Reshaping an antibody interface on SinR

The surface covered by this antibody Fv on the HTH-type transcriptional regulator SinR combined helices and adjoining loops. It offered a pair of aromatic rings, a small nonpolar patch beside a glycine, and several polar and charged side chains.

Target sequence: MNVGKNIRRIREQTGFTQAYVAEQAGVTQAMLCQIERGTKNPSLQLGAEIARILNCSLESLLAGDSSLS

Starting design: VH: QVQLVQSGAEVKKPGASVKVSCKGSGYTFTDSNMHWVRQAPGQRLEWIGEIVPKDGNAYYNQKFKGRVTLTVDISASTAYMELSSLRSEDTAVYYCARGKPYPGYLRSLDVWGQGTLVTVSS VL: DVVMTQSPLSLPVTPGEPASISCRSSQSLVSYYGNTYLNWYLQKPGQSPQLLIYGVSNRASGVPDRFSGSGSGTDFTLKISRVEAEDVGVYYCMQGRQLPYTFGQGTKVEIK

Co-folded model of the target and the binder:
Amino acid sequence: MNVGKNIRRIREQTGFTQAYVAEQAGVTQAMLCQIERGTKNPSLQLGAEIARILNCSLESLLAGDSSLS
Amino acid sequence: QVQLVQSGAEVKKPGASVKVSCKGSGYTFTDSNMHWVRQAPGQRLEWIGEIVPKDGNAYYNQKFKGRVTLTVDISASTAYMELSSLRSEDTAVYYCARGKPYPGYLRSLDVWGQGTLVTVSS
Amino acid sequence: DVVMTQSPLSLPVTPGEPASISCRSSQSLVSYYGNTYLNWYLQKPGQSPQLLIYGVSNRASGVPDRFSGSGSGTDFTLKISRVEAEDVGVYYCMQGRQLPYTFGQGTKVEIK
């Protein structure tokens, strides 16, 4: 359940707002908020979309707790 | 009705900066993102970046990273693009263009400014 | 960056004849949710670009029925069923799928 924390960390490092990433991914900001907090899991396809938007690998979104900052 | 009106042509020397303004009218300025696109002579259109007026955050084509700054003045319904460290290859017409953030508009740019010619020569 | 390739780059037409412009992207423009981020613009001589078609096939406000768009994935077509003199200019496809957004080279349509 750490994919949401990795998404938030990488998003904040890129300087992208939650609203902007949600719009780019074609989801609501509320849904992205739930994903980042860990109350919803993204599908593989949505995870891949978020990785594309954040210019990172899907693997880096799936990395364990040791990759969190 | 919906209009984007840009500042006038500029002539600059290499190494200088230019700031182009784009005033929107006929719509609620904060409902849409403002994009900047340029066209060098005989070249294709090239996306520079966009700014979200609601929060003031800008998103850039990495090609221009470090040289371009996008800002807005909401009270004046005006967006600005500043390009620094100008080179001769920056000679182009610079356009502002309105993009709606709704998914149904599919990142289309539905209203364009008249363009601002920036000439960079020694 | 997603490369957008148009053909032909120059398209002389006789008024009243059809015209067809091809646009190909180096990557799929279809999102996970099924939206296709392909838009078309016309830049008439001495003017700014104007939106013609968004999302492959949707005509922008005020665009005549003689303009139609089609395609999927990576291959797209803009058709003008009967070219009129006011249709001259350079046509650009644009992808909005992947940052940075990118345009094709342009297709210059002119009366022969």

All structures here were computed, and every verdict on binding came from scoring a predicted interface, with nothing measured. Binder residues carry H: or L: for the heavy or light chain, numbered sequentially along each, and residues without a prefix belong to SinR.

At the start, H:Y59 and L:L99 lay against the aromatic pair F16 and Y20, while H:E50 hydrogen-bonded to Y20. H:R107 engaged E23 and Q24, L:Y101 hydrogen-bonded to Q24, and L:R97 formed a salt bridge with E49. In CDR-L1, L:Y32 rested on Q45, and L:Y33 covered G26, V27 and L46.

1. L:Y33P raised predicted affinity and became the running best. Proline kept only the G26 contact, giving up the tyrosine's reach to V27 and L46. Meanwhile H:Y102 gained packing against E23 and G26 and a backbone hydrogen bond to E23. The smaller residue may have let CDR-H3 settle closer to the target.

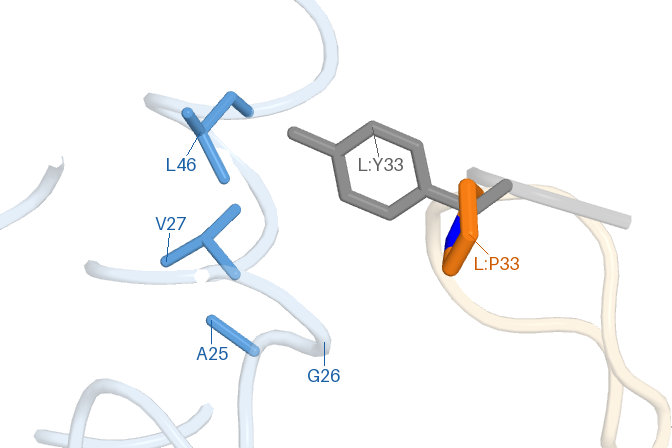
L:Y33P beside A25, G26, V27 and L46, with the old side chain in gray, the new one in orange and target residues in blue. These views use one predicted model apiece and draw its polar contacts as dashes; the text goes by what most predictions agree on, which may be fewer bonds.

2. H:Y59W/L:R97N was predicted to weaken binding greatly. H:Y59 had touched both aromatic rings and hydrogen-bonded to T17, while L:R97 had paired with E49 and lain against R52. Tryptophan lacks the hydroxyl and asparagine the charge. Either loss could have mattered, but the design had no reliable pose to inspect.

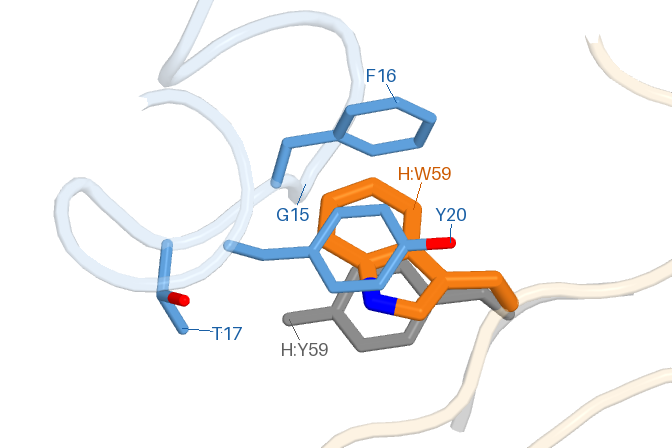
H:Y59W laid onto the earlier design's pose, near F16, T17 and Y20.

3. With H:D55T/L:S31Y, predicted affinity fell sharply, and the binder could not be placed with confidence. H:D55 had only grazed T17, whereas L:S31 had hydrogen-bonded to E49 and R52. A tyrosine ring may have been too large for the serine's place, though the two changes were not separated.

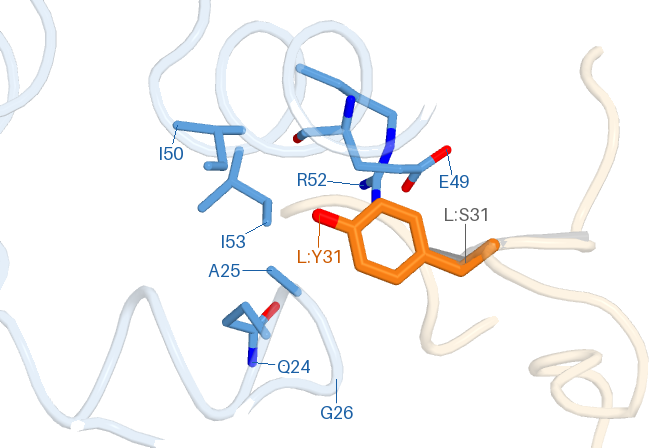
L:S31Y overlaid on the earlier pose, with A25, G26, E49 and R52 among its neighbours.

4. The calculation strongly disfavored H:N57T/H:Y59M and gave no dependable pose. Both original CDR-H2 residues had contacted T17. Methionine is hydrophobic, but it offers neither a flat ring for F16 and Y20 nor a hydroxyl for T17, which may explain part of the loss.

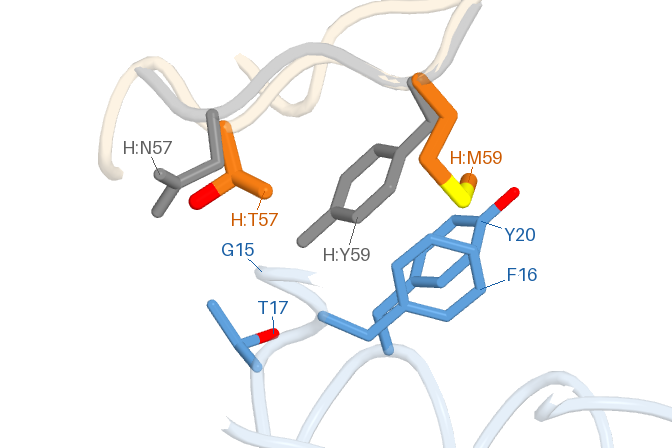
H:N57T/H:Y59M placed on the earlier pose beside F16, T17 and Y20.

5. H:Y59K/L:S31R made the modelled interaction much weaker. A flexible, charged lysine replaced the ring against F16 and Y20, and a long arginine replaced the serine bonded to E49 and R52. The new contacts were uncertain, but lost aromatic packing and repulsion from R52 were both plausible costs.

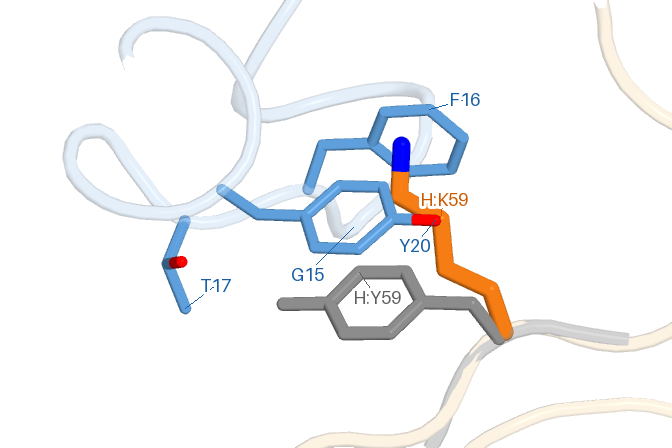
H:Y59K superimposed on the earlier pose, with G15, F16, T17 and Y20.

6. L:P33Y/L:Q98Y was predicted to destabilize the complex severely, leaving no trustworthy pose. The first change undid the favorable proline of design 1 and probably accounted for some of the drop. The second put a bulky ring where glutamine had both packed against R52 and hydrogen-bonded to it.

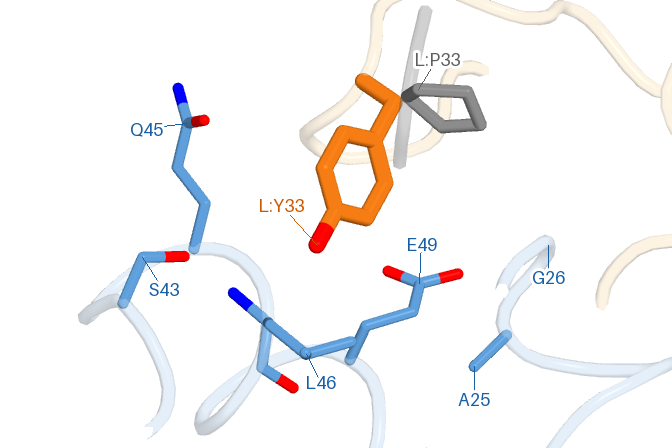
L:P33Y with target residues A25, G26, Q45, L46 and E49.

7. Predicted affinity fell with L:V30Y/L:S31H. L:V30 had brushed E49, and its replacement found no lasting contact. Histidine traded the serine's hydrogen bonds to E49 and R52 for one to the A25 backbone. Elsewhere L:L99 gained packing against Q24, but H:N57 lost T17, H:Y102 lost G26 and L:Y32 lost V27, suggesting a poorer fit across the site.

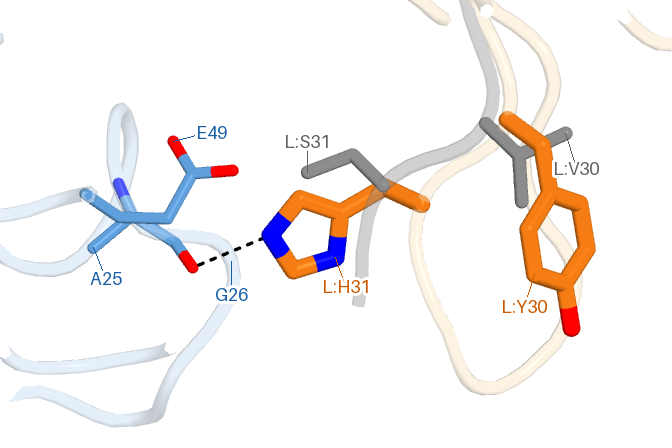
L:V30Y/L:S31H near A25, G26 and E49, with the old binder laid onto the new pose.

8. H:E50D/L:R97F was heavily disfavored by the calculation. Aspartate kept the charge of H:E50 but may have been too short to hydrogen-bond to Y20. Phenylalanine could not reproduce the salt bridge from L:R97 to E49. Without a credible pose or separate changes, the share of each remained unknown.

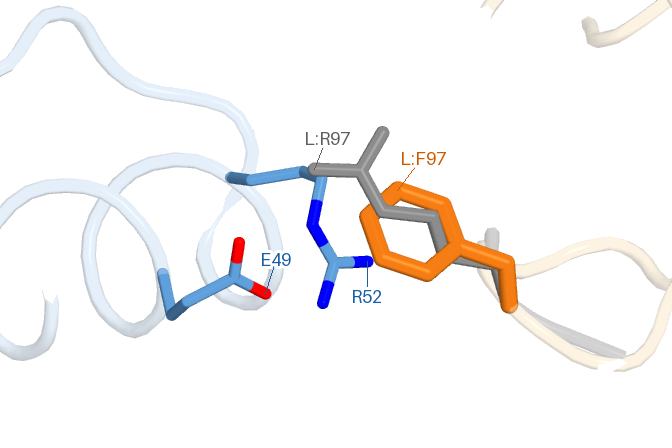
L:R97F set onto the earlier pose next to E49 and R52.

9. For H:P101S/H:R107L, the modelled interaction got far weaker, and the binder's position was unresolved. H:P101 had scarcely reached E23, but H:R107 had hydrogen-bonded to the backbone of E23 and Q24 and rested against Q24. Leucine's side chain cannot donate such bonds, making that a likely contributor.

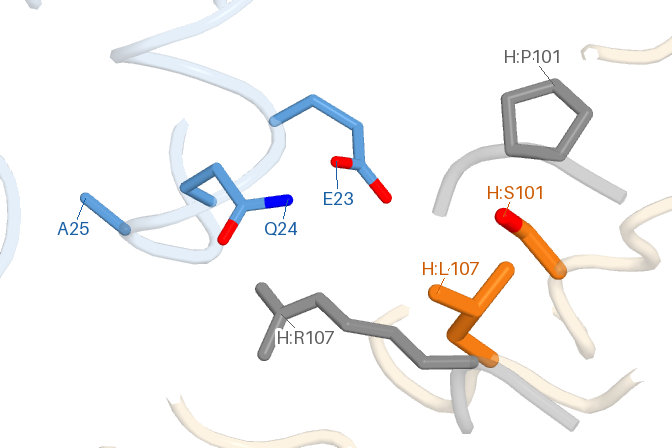
H:P101S/H:R107L laid onto the earlier pose by E23, Q24 and A25.

10. L:Q98W/L:Y101L sent predicted affinity steeply down. These CDR-L3 positions had supplied hydrogen bonds to R52 and Q24, respectively. More hydrophobic side chains probably suited those polar partners poorly, although no reliable structure emerged to show it.

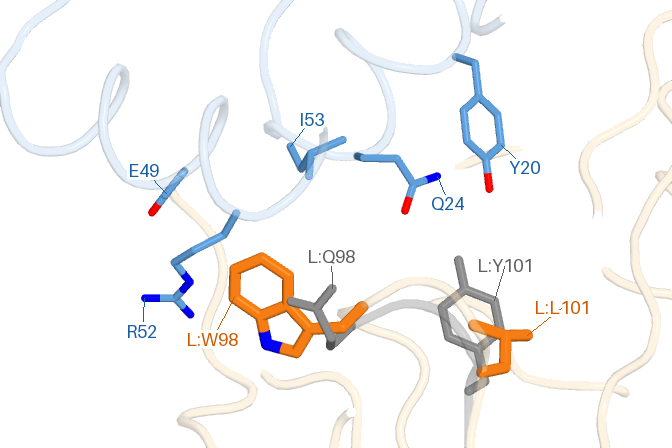
L:Q98W/L:Y101L with Y20, Q24, E49 and R52.

11. H:Y102W/L:S31G was predicted to strengthen binding, and both changes joined L:Y33P in the running best. Tryptophan kept the backbone hydrogen bond to E23 and the packing against E23 and G26, and also reached V27. Glycine gave up the serine's bonds to E49 and R52, only skimming E49. Those bonds were thus dispensable here, though the gain could have come from either change.

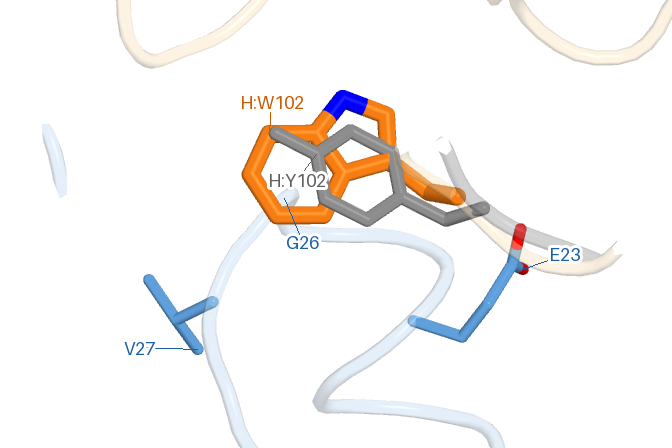
H:Y102W beside E23, G26 and V27.

12. On its own, L:Y101N weakened the modelled interaction. The tyrosine had hydrogen-bonded to Q24, while asparagine made no consistent target contact. H:R107 picked up a hydrogen bond to Q24, evidently without making up the difference. Polarity alone seemed insufficient without the tyrosine's reach.

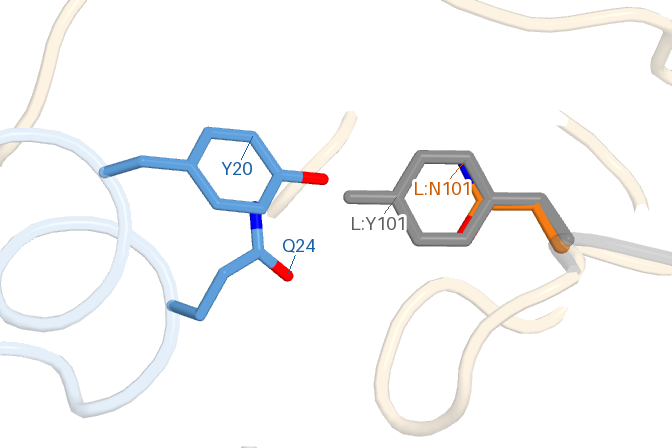
L:Y101N with Y20 and Q24.

13. A large fall in predicted affinity followed L:Y32R/L:R97N. In the running best, the L:Y32 ring lay across V27, Q45, L46 and E49, a partly nonpolar surface that arginine may have matched badly. L:R97N also removed the charge that paired with E49. The resulting pose was too uncertain to interpret.

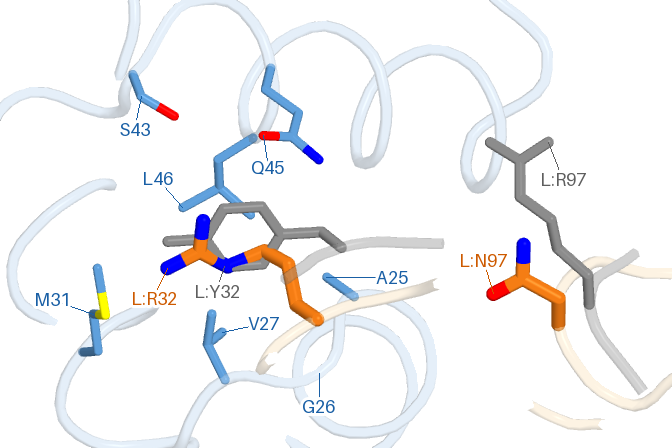
L:Y32R/L:R97N with target residues including G26, V27, Q45 and L46.

14. H:V52T/H:Y59L was predicted to destabilize the complex greatly, and no convincing pose was found. H:V52 had made only marginal contact with Y20. Leucine, like the other replacements for H:Y59, lacked the combination of a ring for F16 and Y20 and a hydroxyl for T17, a possible common cause.

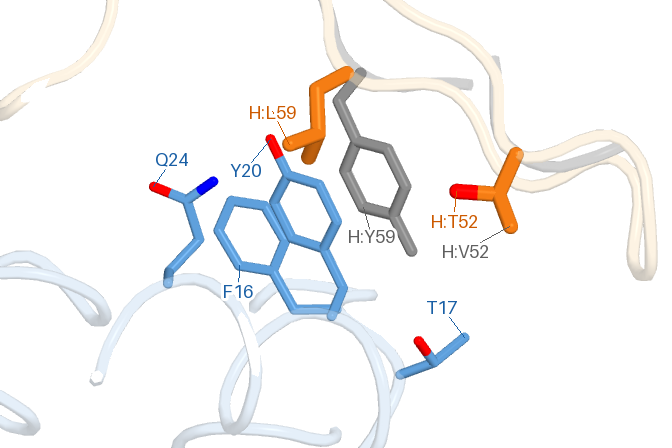
H:V52T/H:Y59L overlaid on the earlier pose, near F16, T17, Y20 and Q24.

15. The single change L:Y32T was predicted to weaken binding by a wide margin. Threonine still touched Q45, L46 and E49 and added a hydrogen bond to the A25 backbone, but it lost V27. The broad coverage of the ring appeared to be worth much more than the new polar contact.

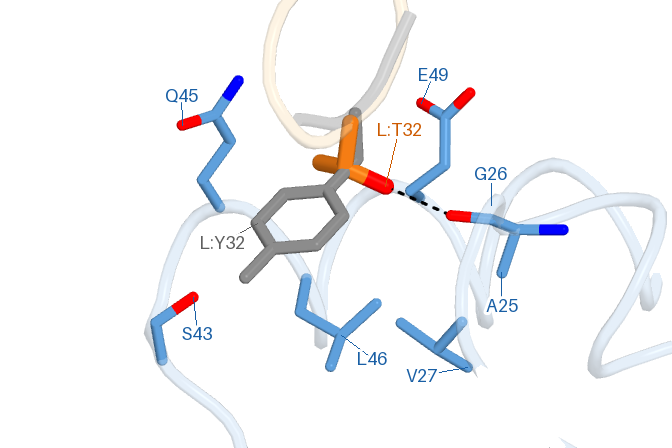
L:Y32T among A25, V27, Q45, L46 and E49.

16. With H:P101R/H:W102G, predicted affinity rose, giving a new running best. Arginine packed against E23, which proline had hardly touched. Its charge may have suited that glutamate, though no salt bridge appeared. Glycine lost the tryptophan's packing against E23, G26 and V27 but kept the backbone hydrogen bond to E23. The contacts alone did not explain why this trade paid off.

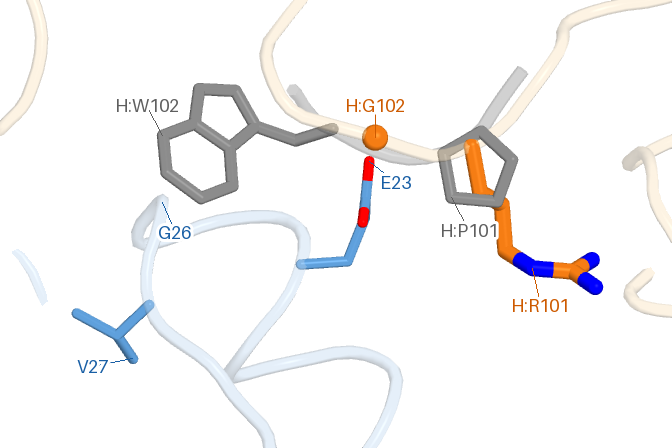
H:P101R/H:W102G beside E23, G26 and V27.

Design 16 was the best overall, differing from the start by H:P101R/H:Y102G/L:S31G/L:Y33P. The calculation favored it by far over the starting design, with moderate confidence in its predicted interface.

Final design: VH: QVQLVQSGAEVKKPGASVKVSCKGSGYTFTDSNMHWVRQAPGQRLEWIGEIVPKDGNAYYNQKFKGRVTLTVDISASTAYMELSSLRSEDTAVYYCARGKRGPGYLRSLDVWGQGTLVTVSS VL: DVVMTQSPLSLPVTPGEPASISCRSSQSLVGYPGNTYLNWYLQKPGQSPQLLIYGVSNRASGVPDRFSGSGSGTDFTLKISRVEAEDVGVYYCMQGRQLPYTFGQGTKVEIK

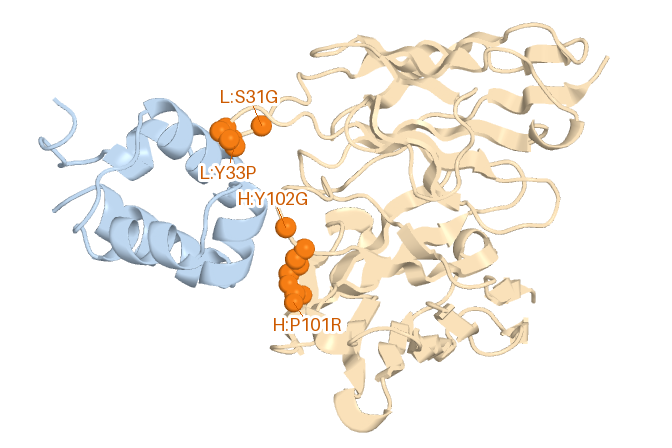
The whole final complex, with SinR in pale blue, the binder in pale orange and side chains that differ from the start as orange spheres.

Against this face of SinR, the predictions most clearly favored keeping two tyrosines, each tested by a single change: L:Y32, a broad ring over V27, Q45, L46 and E49, and L:Y101, long enough to hydrogen-bond to Q24. The favored designs also kept H:Y59, H:E50 and L:L99 around F16 and Y20, H:R107 donating hydrogen bonds to the backbone of E23 and Q24, and the charged L:R97 and polar L:Q98 at E49 and R52. That evidence was less direct, since these residues were changed only in pairs, and L:L99 not at all.

Beside those anchors, the predictions preferred compact residues in CDR-L1, with proline at L:33 and glycine or serine at L:31. At H:102, the backbone bond to E23 persisted with very different side chains, and glycine did best when accompanied by arginine at H:101. The calculations argued against bulk at L:31, against shrinking the anchoring tyrosines, and against swapping the partners of E23, Q24, E49 and R52 at H:107, L:97 and L:98 for hydrophobic side chains.